User: The target is a PemK-like, MazF-like toxin of a type II toxin-antitoxin system from Alphaproteobacteria.

Target: MAADVWRYPYLWHCQHGDGDTEGRKARPVAFVAVLPGKAEGTNLFILAITSPQPGRDRVAVGVPEIERRGAGLDAIPLWIIVDEYNHDILESSAYFEPGARIGAFSPSFHKKVMSAFMATVRAGQSKAIPRAD

Starting nanobody: QVQLVESGGGLVQAGGSLRLSCAASGFTFSLSRMGWYRQAPGKQRELVAAISSGGRTDYADFVEGRFTISRGNAKNTVYLQMNSLSVEDTAVYYCATLMAVTVFSLEFYWGQGTQVTVSS

Computed backbone of the complex, before any changes:
């Protein structure tokens, strides 16, 4: 299935460690999963998309030009960061705005992103950032 | 199917009050985040107020304490009490909710809107 790309005020792990509870600026993000929970509501697993090339200490997936254009993203090199994610609850989140949906990645590219993300989780290298709310 | 039906709009003089209601059906209302949005002619639709499933409220800065969002889960209804209205509040007001439509995607669902017109 295709995976959504939205503008979302992503909170970086380092910002959360500094006590920030809101992202500084909305940026493109991709959903790696939208999963129903029972009582807690719908769990969102959200990956940041960034234009600066990530450092060698980060795990990231480069966004191919065809996927960047197909999803409606800016015409610059982009990476999806897969070694951290925001965990949000849809029904209590204040962070989604109408018109903030940018587009979607293809099913094949999403599988690549999901595989990279799952590898970081299995290796204990993925950092969860819960959103306050 | 998701349905959202707004009511309570109308013509009101500046300084006046209105209470908007939105009747919801087709989803588990008590577990939803509900929002009021507005769109004035020639402008983009903008958030007015939102209320989480747990009752936490958020307001746009322009509200300036004049509006109150609330929910009645037993009646599947979300409300917007609007006080101290001014001409700048003239718009179509929409009720909305954001829902998961696949395991990788979300979609906003909208009512048809209710017109609020504030005369000077």
């Amino acid at each position: 299935m295709a995976a959504d790309v939205w503008r979302y005020p992503y909170l970086w792990h380092c910002q959360h460690g500094d006590g920030d509870t809101e992202g500084r600026k909305a940026r493109p993000v991709a959903f790696v999963a939208v999963l129903p929970g029972k009582a807690e509501g719908t769990n969102l697993f959200i990956l940041a998309i960034t234009s600066p090339q990530p450092g060698r200490d980060r795990v990231a997936v480069g966004v191919p030009e065809i996927e960047r254009r197909g999803a409606g993203l800016d015409a610059i090199p982009l990476w999806i960061i897969v070694d951290e994610y925001n965990h949000d609850i849809l029904e209590s989140s204040a962070y989604f705005e109408p018109g903030a949906r940018i587009g979607a990645f293809s099913p094949s590219f999403h599988k690549k992103v999901m595989s990279a993300f799952m590898a970081t989780v299995r290796a204990g290298q993925s950092k969860a950032i819960p959103r306050a709310d | 199917q998701v349905q959202l039906v707004e009511s309570g709009g109308g013509l009101v003089q500046a300084g006046g009050s209105l209470r908007l209601s939105c009747a919801a059906s087709g989803f588990t209302f008590s577990l939803s985040r509900m929002g009021w949005y507005r769109q004035a002619p020639g402008k983009q639709r903008e958030l007015v107020a939102a209320i989480s499933s747990g009752g936490r409220t958020d307001y746009a800065d322009f509200v300036e304490g004049r509006f109150t969002i609330s929910r009645g889960n037993a009646k599947n209804t979300v409300y917007l009490q609007m006080n101290s209205l001014s001409v700048e509040d003239t718009a179509v007001y929409y009720c909305a909710t954001l829902m998961a439509v696949t395991v990788f995607s979300l979609e906003f669902y909208w009512g048809q809107g209710t017109q609020v017109t504030v005369s000077s």

Model: All structures and binding outcomes here are computed predictions, not measurements.

User: Numbering each chain sequentially, binder S53 hydrogen-bonds to target E91, while binder F104 and L106 cover nonpolar target residues including M1 and V34. Can you tell me whether S53D/F104L/L106K damages the interface?

Model: Yes, predicted binding suffers greatly. No reliable complex emerges, but burying lysine's charge is a plausible cause.

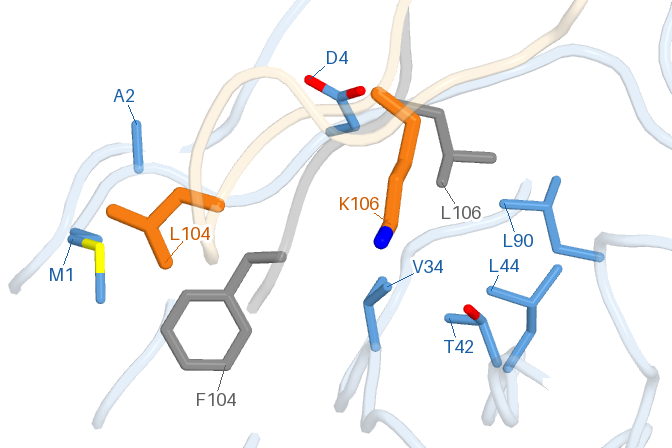
F104L/L106K overlaid on the earlier pose, with old side chains gray, new ones orange, and target residues including M1, V34 and L90 blue. The close-ups each come from a single predicted structure, whose polar contacts are dashed; the description keeps to bonds found in a majority of the models.

User: Binder F108 rests against target W6, E97 and P98. Would F108H outcompete the incumbent, still the starting design?

Model: No, it is predicted to lose. Histidine only grazes target P98, suggesting that a smaller, more polar ring covers this patch poorly.

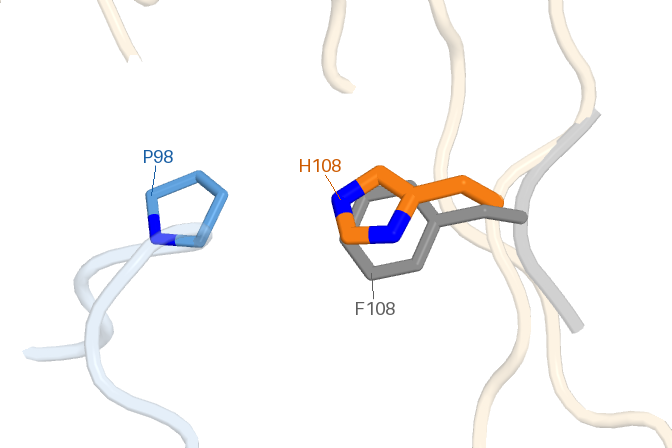
F108H beside target P98, with the old binder overlaid on the new pose.

User: At that same patch, does F108W gain or lose affinity?

Model: It gains predicted affinity and becomes the incumbent. Tryptophan meets the same three target residues, so the contacts alone don't explain it; its broader ring may cover them better.

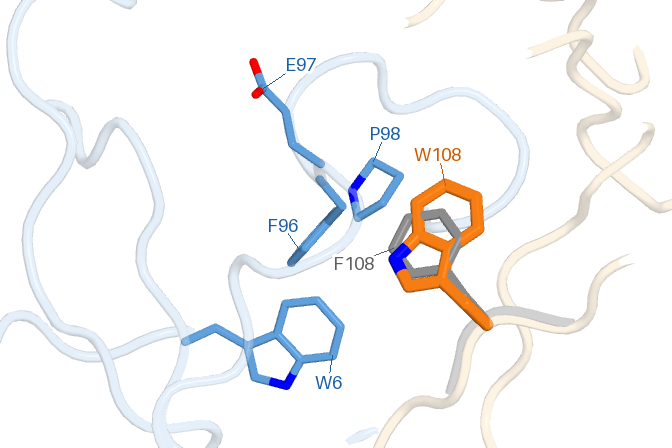
F108W with target W6, F96, E97 and P98.

User: Binder R33 lines the target's E91–A94 loop, bonding to its S93 backbone. Binder S32 grazes that loop and S52 touches it. Evaluate S32T/R33F/S52I.

Model: Predicted affinity decreases sharply, with no dependable pose. Losing arginine's hydrogen bond may contribute, though the changes aren't separated.

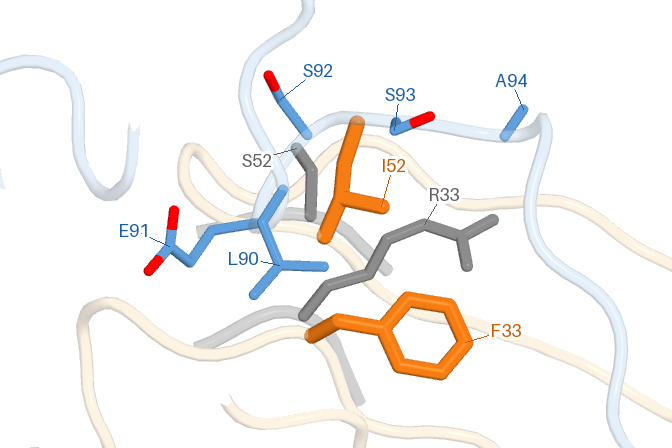
R33F/S52I beside target L90 through A94.

User: Binder L98 touches target W6, L90 and F96, binder A100 skims target V34, and binder F104 contacts target M1, A3 and V32. With L98F/A100I/F104K, do we lose affinity?

Model: Yes, computed affinity falls steeply, and the binder's placement is uncertain. Lysine may suit the nonpolar site poorly, or the two enlarged side chains may crowd their neighbours.

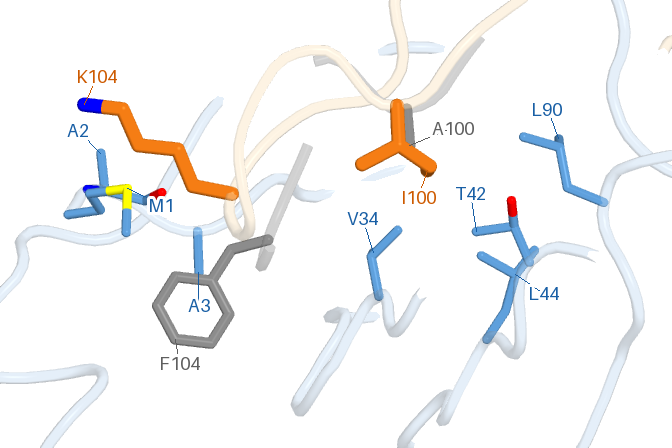
F104K/A100I overlaid on the earlier pose, near target M1, A3, V34 and L90.

User: Binder R33 hydrogen-bonds to target S93. Would R33I alone compromise the hold?

Model: Yes, severely, the prediction says. Isoleucine touches target L90, E91 and F96, but its side chain cannot donate that bond. This loop seems to prefer a long, polar partner here.

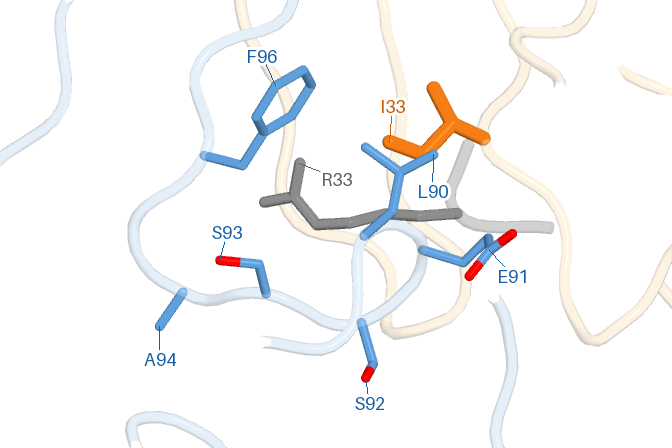
R33I with target L90 through A94 and F96.

User: Binder L98 and L106 share target W6, L90 and F96, and binder V103 pairs backbones with target V34. Does L98F/V103T/L106F damage the interface?

Model: Yes, modelled binding suffers badly. No trustworthy pose is available, but two added rings might overfill the shared site.

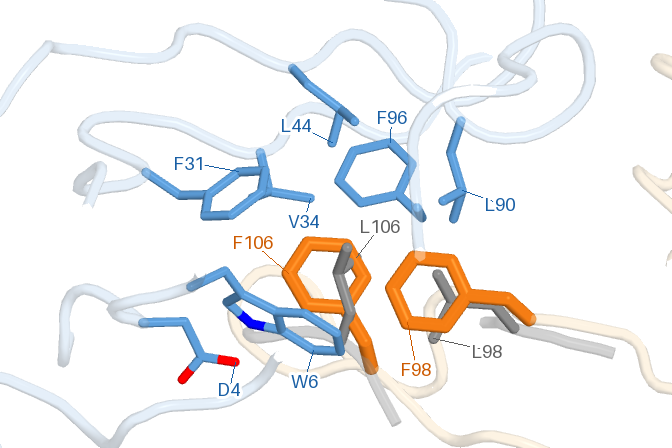
L106F/L98F among target W6, F31, L90 and F96.

User: Would R33K, which keeps the positive charge beside target E91–A94, outcompete the incumbent?

Model: No, it is expected to lose. Lysine retains target E91 and the bond to S93 but covers less of the loop, and binder S53 loses its backbone bond. Arginine's broad, flat tip probably matters beyond its charge.

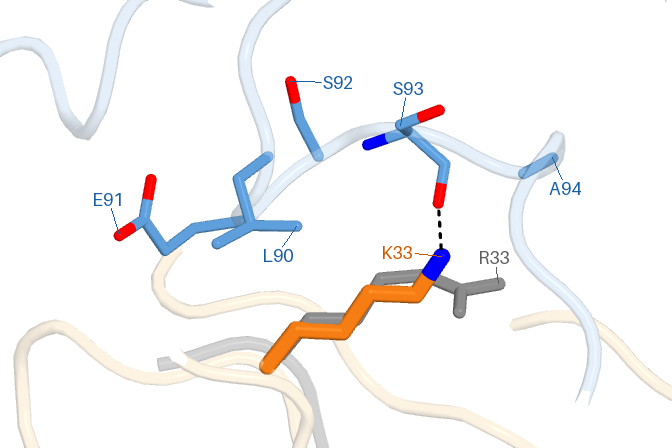
R33K beside target L90 through A94.

User: Binder S52 and S53 meet target S92 and E91, and binder L106 sits among target W6, F31 and V34. Does S52L/S53D/L106F gain or lose affinity?

Model: It loses much of its predicted affinity. All three positions keep their partners and phenylalanine adds target L44, but binder R33 and F104 shed contacts. Crowding, or aspartate repelling target E91, could be responsible.

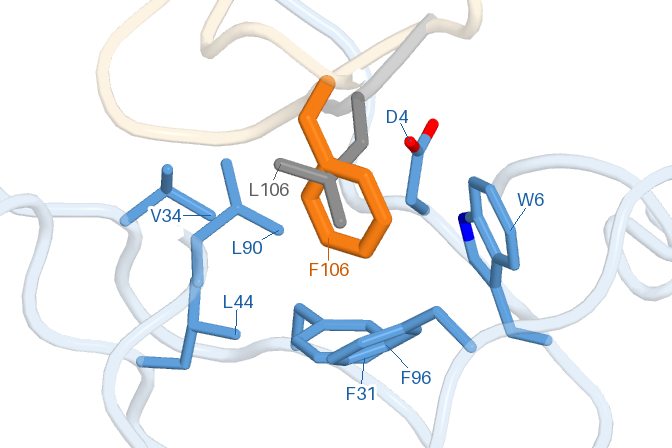
L106F among target W6, F31, V34 and L44.

User: Binder S52 touches only target S92. Evaluate the effect of S52F.

Model: Predicted affinity increases, so S52F joins F108W in the incumbent. The ring spans target E91 through A94, taking over some contacts from binder R33. Its flat face plausibly supports the loop better than serine can.

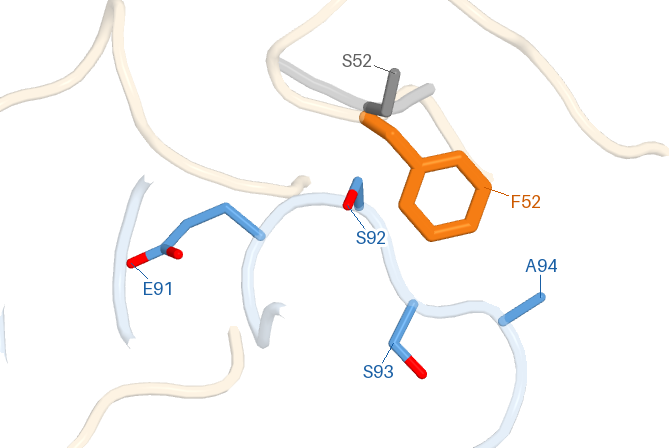
S52F with target E91, S92, S93 and A94.

User: Binder W108 now lies against target W6, F96, E97 and P98. If we make W108I, do we lose affinity?

Model: Yes, modelled affinity falls sharply. Of those partners, isoleucine keeps only P98. Hydrophobicity alone seems insufficient without a broad ring.

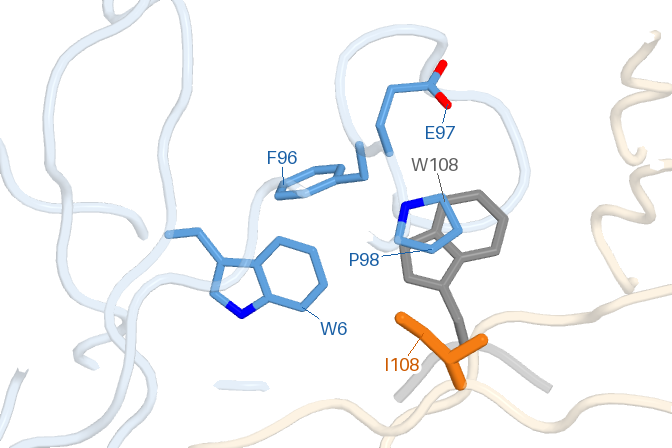
W108I with target W6, F96, E97 and P98.

User: Binder L31 and M99 just brush target E91 and L90, respectively, while binder L106 fills the pocket around target V34. Would L31R/M99L/L106I compromise the hold?

Model: Unlikely; the predicted hold tightens, and all three changes carry forward. Binder R31 hydrogen-bonds to the backbone of target K38, while binder L99 stays peripheral and I106 keeps leucine's partners. The new bond may help, but this round isolates no single change.

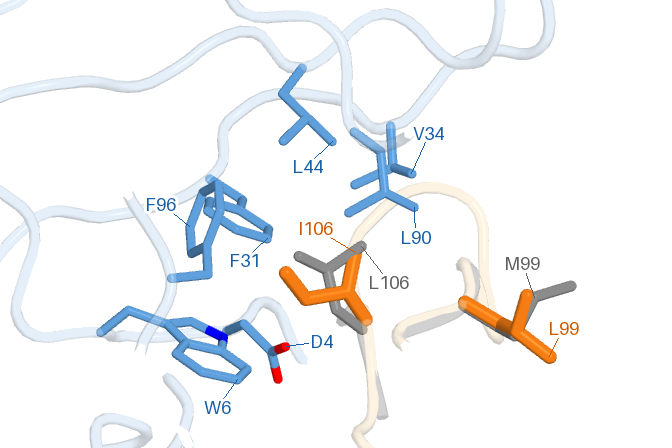
L106I/M99L with target W6, F31, V34 and L90.

User: Binder S32 grazes target E91, binder F104 contacts target M1, A3, V32 and H110, and binder S105 touches target D4. Does S32A/F104Y/S105K damage the interface?

Model: Yes, predicted binding suffers. Lysine forms a salt bridge with target D4 but also approaches the target's positive R101, and tyrosine loses target V32. Those costs may outweigh the bridge.

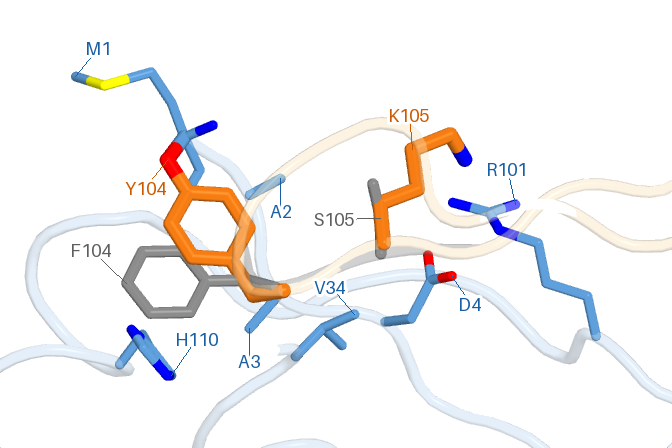
F104Y/S105K near target M1, D4, R101 and H110.

User: Binder S32 still skims target E91, binder F52 covers target S92–A94, and binder I106 occupies the pocket. Would S32H/F52S/I106L outcompete the incumbent?

Model: No, it is predicted to lose heavily. Histidine meets target E91 and leucine adds target L44, but binder S52 has no stable partner and S53 lets go of target E91. Weaker support for the loop is a likely reason.

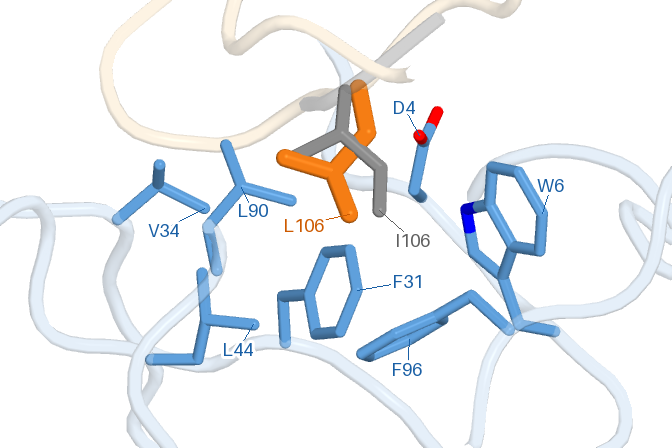
I106L among target W6, V34, L44 and F96.

User: Binder L98 touches target L90 and F96, with binder F52 on the loop and I106 in the pocket. Does F52Y/L98E/I106L gain or lose affinity?

Model: It loses predicted affinity by a wide margin and yields no credible pose. Placing glutamate against nonpolar side chains may be the main cost.

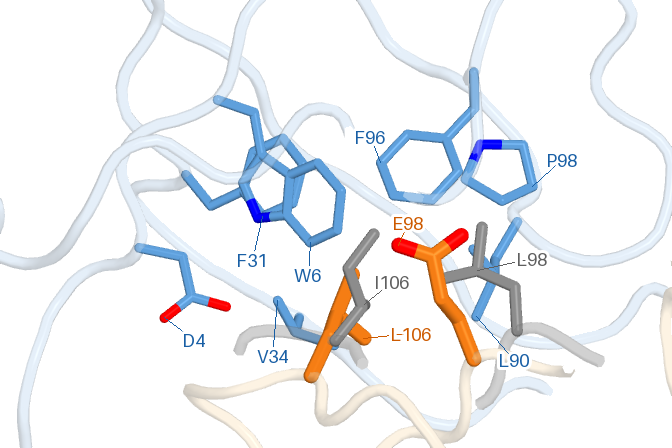
I106L/L98E near target W6, L90, F96 and P98.

User: Which design is best overall, and what does this target want?

Model: The incumbent carries L31R/S52F/M99L/L106I/F108W and is predicted to bind far better than the start.

Its sequence: QVQLVESGGGLVQAGGSLRLSCAASGFTFSRSRMGWYRQAPGKQRELVAAIFSGGRTDYADFVEGRFTISRGNAKNTVYLQMNSLSVEDTAVYYCATLLAVTVFSIEWYWGQGTQVTVSS

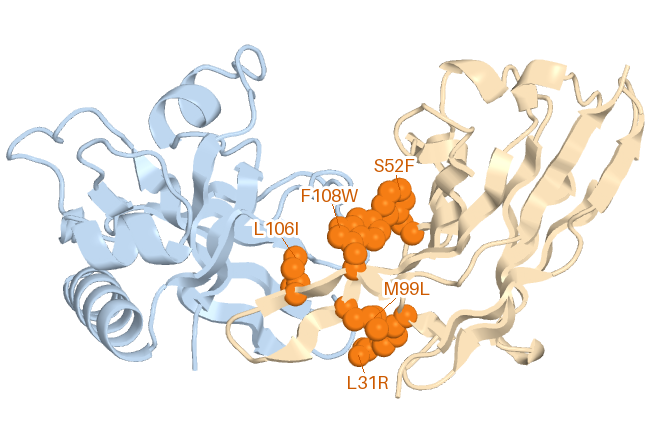
The whole final complex, with the target pale blue, the binder pale orange and side chains differing from the start as orange spheres.

The predictions favor a largely nonpolar CDR3: leucine at 98, phenylalanine at 104, isoleucine or leucine at 106, and tryptophan at 108 against target W6, E97 and P98. Backbone hydrogen bonds tie binder positions 103, 104 and 106 to target V34 and D4.

Along the target's E91–A94 loop, they favor arginine at binder position 33 and phenylalanine at 52, with binder S53 supplying a backbone bond. Arginine at binder 31 may add a link to target K38.

They disfavor smaller side chains at binder 108 and isoleucine or lysine at 33. Charges at 98, 104 or 106 and rings at 98 or 106 also look best avoided, though that evidence comes only from combined changes.